# Shaping a minibinder for the arsenic metallochaperone ArsD

The target is an ArsD family protein from Burkholderiales: MARIQIFESARSEAGRNVQNRLEAMAEVARAREQGADIEHYEFASDAPEFLRDAQVKAYIDTAGADALPLVLVDGKQTLAGRYPTRAELARWGGLSIVKVHADSVNCCSGGNCG

The starting binder has 65 residues: QSRMDREAIRIIDRLVADGRLSRRNQRELYGLIREGRLDESAFRTLRAMMRVARRDLRAARAAAQ

The site on the target combines a hydrophobic patch (F43, P48, L51, I60) with charged residues (R11, R16, K57, D61, D66). The starting binder meets it mainly through helices 1 and 3. Every structure and binding verdict here is computed, not measured.

Each mutant is built on the best design so far, called the reference, and compared with it. Swaps are always in the binder.

## The charged residues of helix 3

What does R44H/R55W do? Binder R44 forms a salt bridge with target D61, while R55 pairs with target D66 and lies near the like charge of target R16. Predicted affinity falls. H44 only grazes D61, W55 finds no lasting partner, and the binder shifts, taking its M4 off the target. The lost salt bridges are a plausible cause.

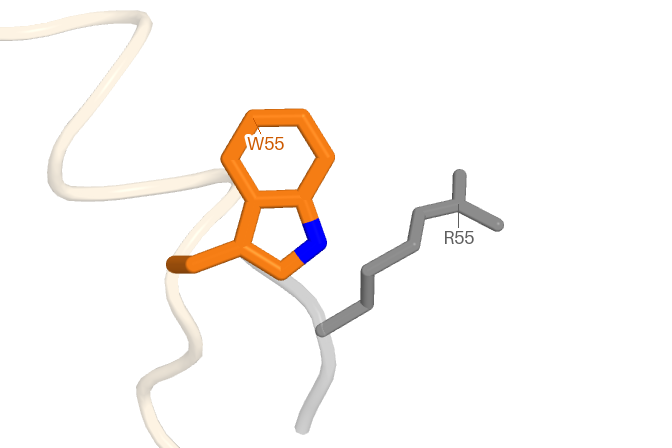
R55W, with the old binder overlaid on the new pose, the old side chain gray and the new one orange; target residues, blue elsewhere, are too distant to draw. In every panel, a dashed line is a polar contact in that particular model; the discussion ignores those that don't recur across predictions.

How about R55Y/D56G? Alongside R55, this replaces binder D56, which rests against target R11 and pairs with target R16. The mutant ranks about the same, so the reference stays. Neither new residue holds a contact, though binder L57 now reaches R11. These two salt bridges seem dispensable, at least when removed together.

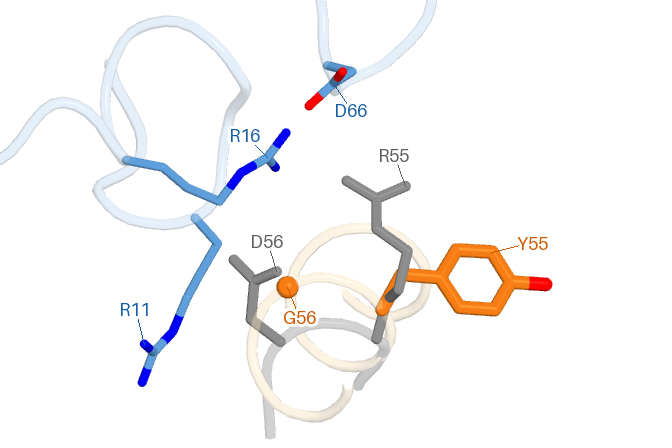
R55Y/D56G with target R11, R16 and D66.

And A42N/D56E? Binder A42 sits against target L51, and D56 meets target R11 and R16. This pair ranks worse. N42 keeps L51 and adds a hydrogen bond to target K57, E56 keeps both arginines, and binder M4 loses target R52. The contacts offer no clear explanation.

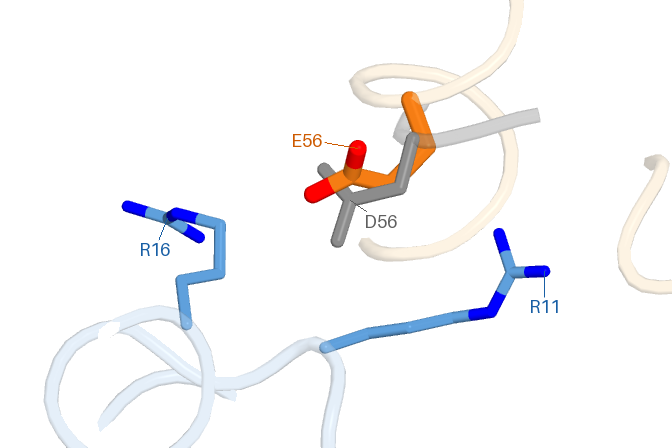
D56E with target R11 and R16.

## In and around the hydrophobic patch

What happens with M4W, where the helix 1 methionine touches target P48, L51 and R52? Predicted affinity is about level, and the swap is not kept. W4 makes no lasting contact, and the binder shifts, trading several helix 1 contacts for new ones through its R20 and L21. The trade may roughly balance.

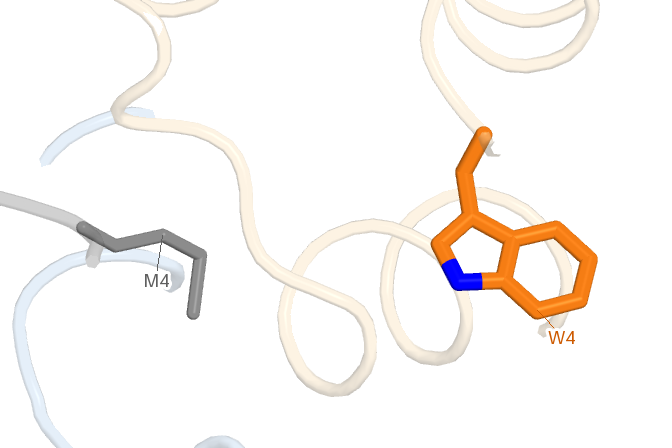
M4W, with the old binder overlaid on the new pose and no target residue near enough to draw.

What does T45W do to a threonine nestled among target L51, K57 and I60? The mutant ranks far worse, with no reliable bound arrangement. Tryptophan is probably too bulky for this space.

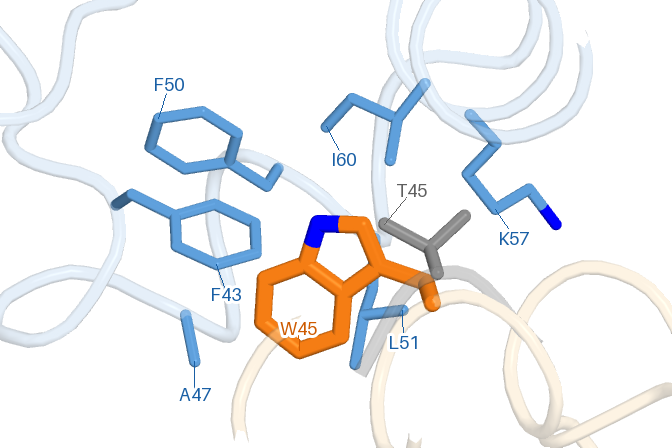
T45W with target F43, F50, L51, K57 and I60.

How does A48Y/M49K fare? Binder A48 skims target I60 and A65, while M49 lies against target F43, I60, A65 and L68. Predicted affinity falls sharply, and the binder cannot be placed with confidence. Burying lysine's charge among hydrophobic groups is likely costly, though the larger tyrosine could also interfere.

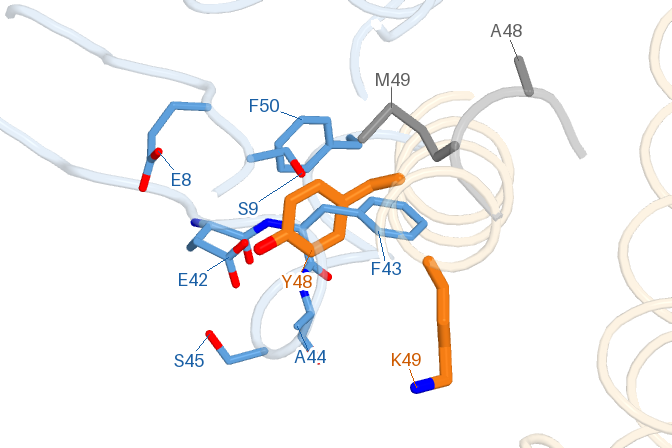
A48Y/M49K overlaid on the reference pose, with target residues including F43, A44 and F50.

What about R44L/L46I, which replaces the binder's partners for target D61 and L51, respectively? It is expected to be a weaker binder. I46 still meets L51, but L44 hardly reaches D61. The missing salt bridge is the likelier cause, although the swaps are not separated.

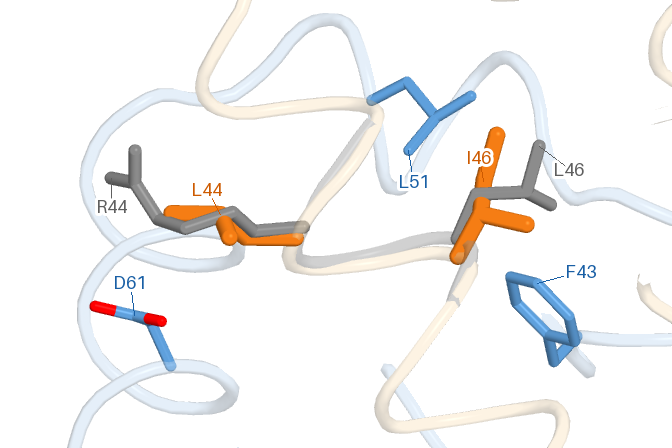
R44L/L46I with target F43, L51 and D61.

Does D39L/R44K change things? Binder D39, in a loop, pairs with target K57, and R44 pairs with target D61. Predicted affinity is much lower, and no dependable pose emerges. Because lysine preserves the charge at 44, suspicion falls on losing the acid near K57, but lysine's shorter reach may matter too.

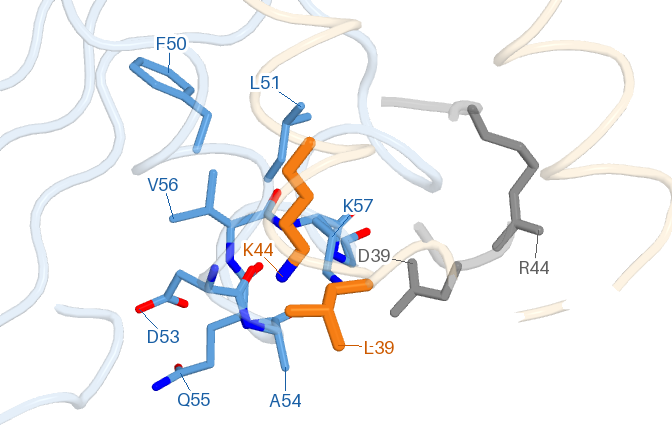
D39L/R44K overlaid on the reference pose, with target residues including L51, D53 and K57.

What follows from L46Y, where the leucine leans on target L51? The mutant ranks far worse and has no trustworthy placement. A long aromatic side chain with a polar tip may not fit where leucine does.

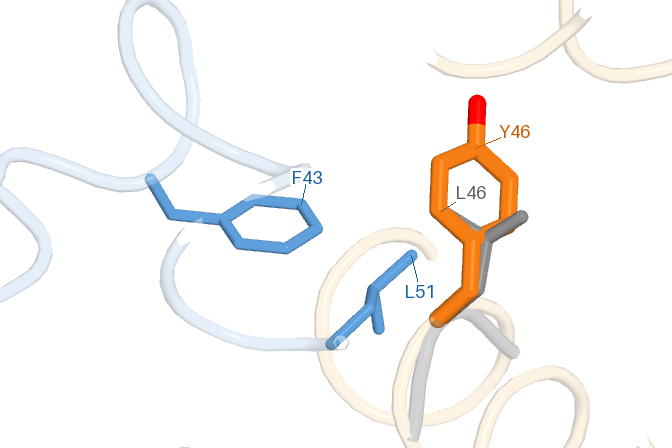
L46Y with target F43 and L51.

## Helices 1 and 2

What comes of R14G/N25V, at two positions with no lasting target contact? Predicted affinity rises, and this mutant becomes the reference. G14 stays out of contact, while V25 on helix 2 settles against target S45 and P48. The binder shifts: its M4 leaves the interface, and its loop residues R20 and L21 meet target R11 and F43. New hydrophobic packing by valine is a reasonable explanation, but glycine could also help by loosening helix 1.

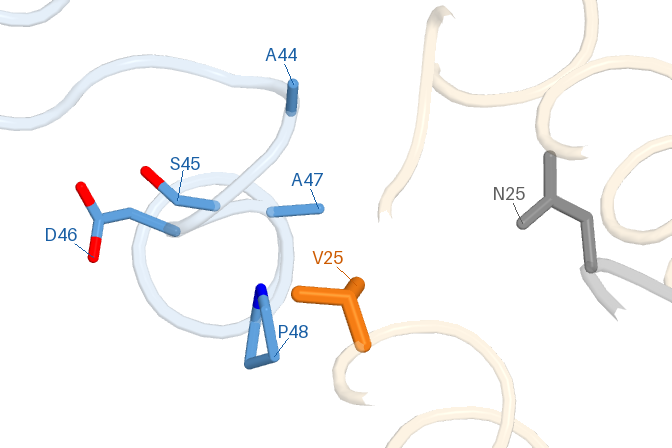
N25V, with the old binder overlaid on the new pose, beside target A44 through P48.

## Helix 3 opposite target L51 and K57

How does L46A/V52A compare? Binder L46 touches target L51, and V52 touches target A65. The mutant is expected to be a much weaker binder, and its position on the target is uncertain. Trimming both side chains probably removes too much packing, either at the interface or within the binder.

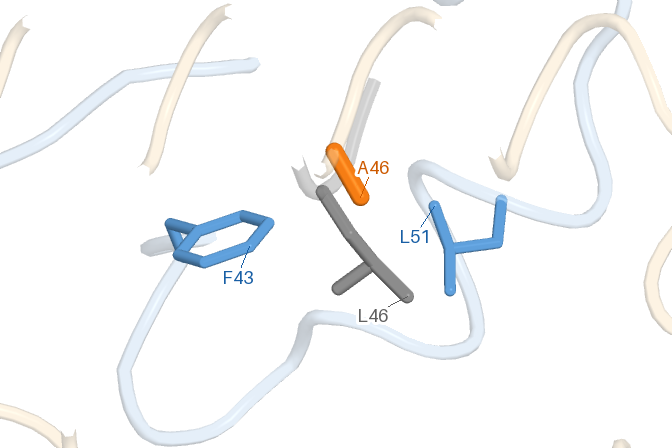
L46A overlaid on the reference pose, with target F43 and L51.

What does A42D do at the alanine next to target L51? Predicted affinity is higher, so A42D joins R14G/N25V in the reference. D42 keeps L51 and forms a salt bridge with target K57. Elsewhere, binder S22 gains a hydrogen bond to the backbone of target A44, and binder L46 loses L51. The new charge pair likely drives the gain.

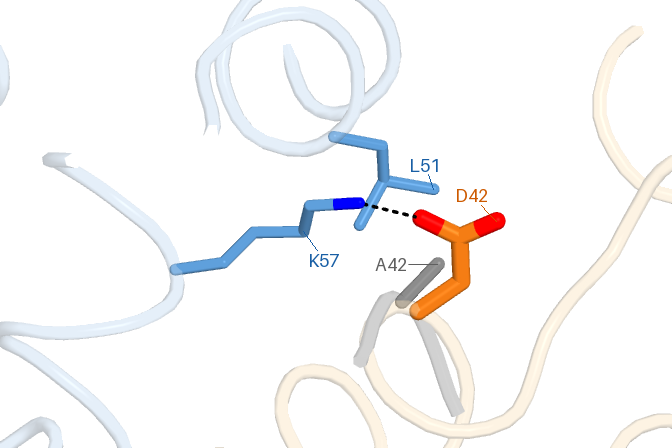
A42D with target L51 and K57.

What about G19T/D42S? Binder G19 has no regular partner, whereas D42 holds target L51 and K57. The mutant ranks worse. T19 brushes target R11 and A44, and S42 keeps L51 but offers K57 only a hydrogen bond. New contacts elsewhere, including a salt bridge from binder R24 to target D46, apparently do not compensate. As with asparagine earlier, a neutral partner for K57 seems less useful than an acid, though both cases involve a second swap.

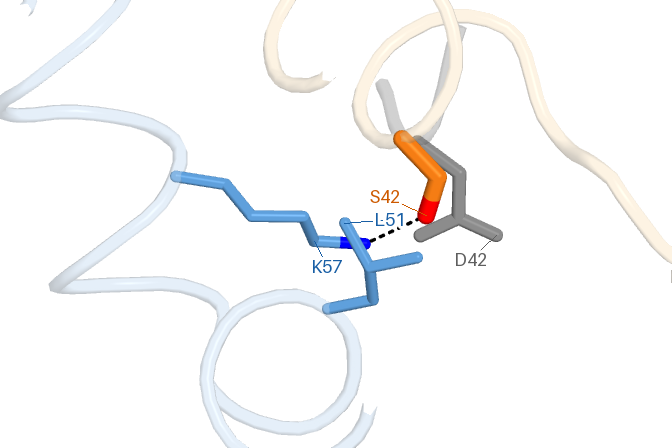
D42S with target L51 and K57.

## The surface around target F43 and A44

What happens with L21S/R24V? Binder L21 covers target F43 and A44, and R24 donates a hydrogen bond to the backbone of target S45. Predicted affinity falls steeply, leaving no convincing pose. Losing either the hydrophobic cover or the hydrogen bond could be responsible.

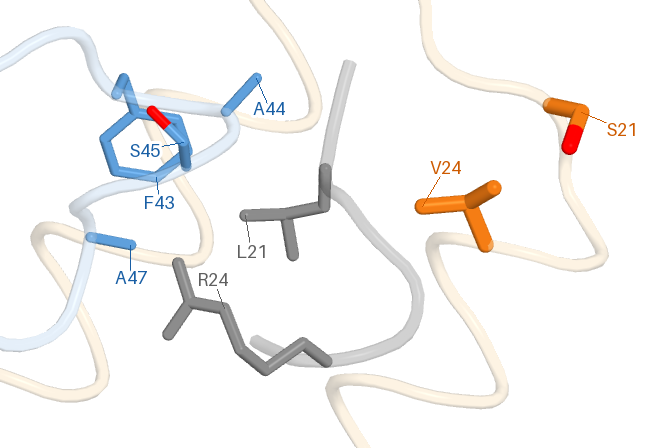
L21S/R24V overlaid on the reference pose, with target F43, A44, S45 and A47.

And L21G/E28D, which replaces that same leucine and a glutamate resting on target P48? This mutant ranks far worse. D28 still touches P48, but G21 barely reaches target A44, and binder S22 loses a hydrogen bond there. Both mutants at position 21 point toward a need for leucine's packing, though neither isolates it.

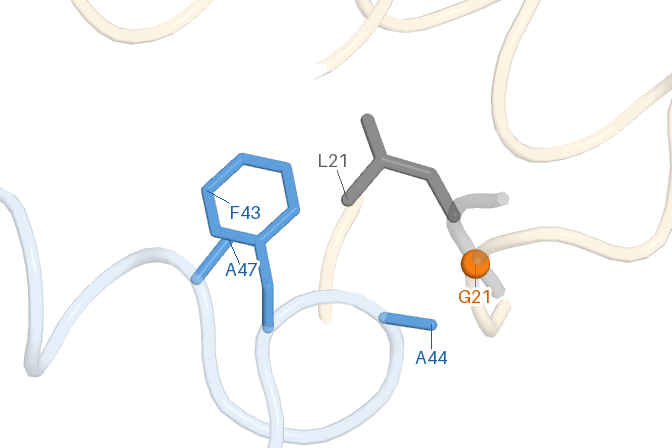
L21G with target F43, A44 and A47.

How does D42A/T45F fare? Binder D42 pairs with target K57 and touches L51, while T45 contacts target L51 and I60. Predicted affinity is far lower. A42 only grazes L51 and K57, and F45 presses on target F43, F50, L51, K57 and I60. Given T45W, that broad contact may reflect crowding, compounded by the lost salt bridge.

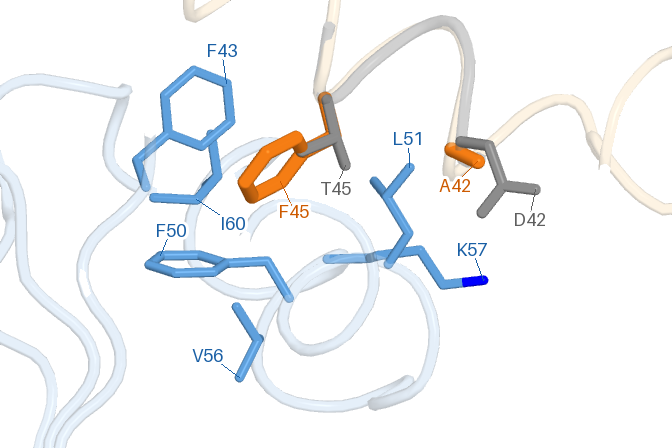
D42A/T45F with target F43, F50, L51, V56, K57 and I60.

What does L15I do, where the helix 1 leucine lightly touches target F43? The mutant is expected to be a far weaker binder. I15 has no lasting contact, and the pose shifts: binder M4 and I9 meet target P48, while binder L21 and S22 lose contacts around target F43 and A44. Isoleucine branches closer to the backbone and may disturb the packing that positions this loop.

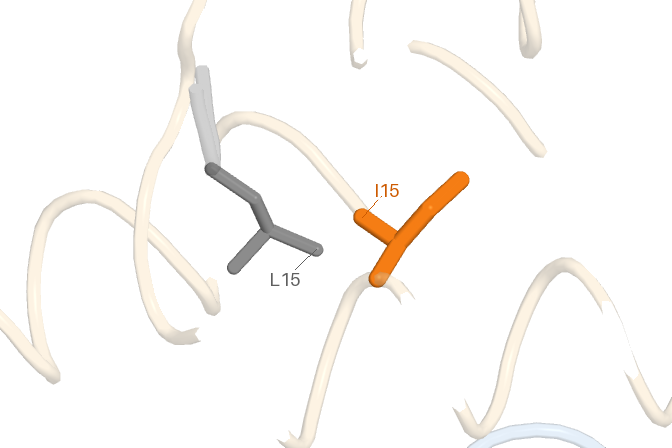
L15I, with the old binder overlaid on the new pose and no target residue near enough to draw.

## What this ArsD surface wants

The best design carries R14G/N25V/A42D, ranks far better than the start, and has a confidently predicted interface: QSRMDREAIRIIDGLVADGRLSRRVQRELYGLIREGRLDESDFRTLRAMMRVARRDLRAARAAAQ

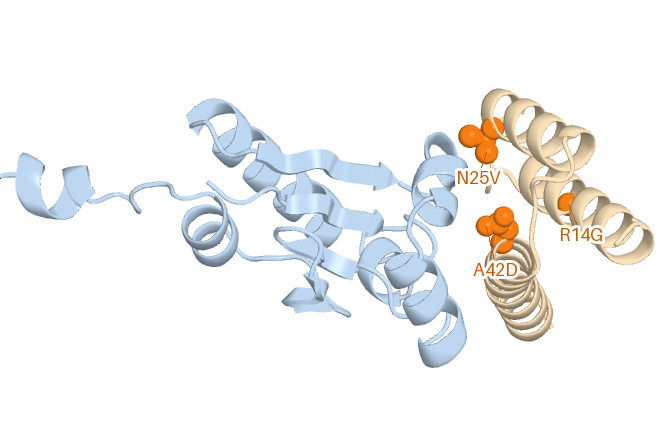
The final complex, with the target pale blue, the binder pale orange and the side chains changed by R14G/N25V/A42D as orange spheres.

The predictions favor moderately sized side chains over the hydrophobic patch: binder L21 on target F43 and A44, V25 on target P48, T45 on target L51 and I60, and M49 on target F43 and A65. They also favor keeping binder L15 and L46, despite their limited direct contact.

Around that core, the preferred design places an acid at binder position 42 for target K57 and an arginine at 44 for target D61, while binder S22 and R24 hydrogen-bond to the target backbone. The salt bridges from binder R55 and D56 appear less important.

The clearest things to avoid are tryptophan at binder position 45, tyrosine at 46 and isoleucine at 15. With less certainty, since the swaps come in pairs, the predictions also discourage a charge at 49, a small residue at 21, trimming 46 and 52 together, and replacing D39 or R44.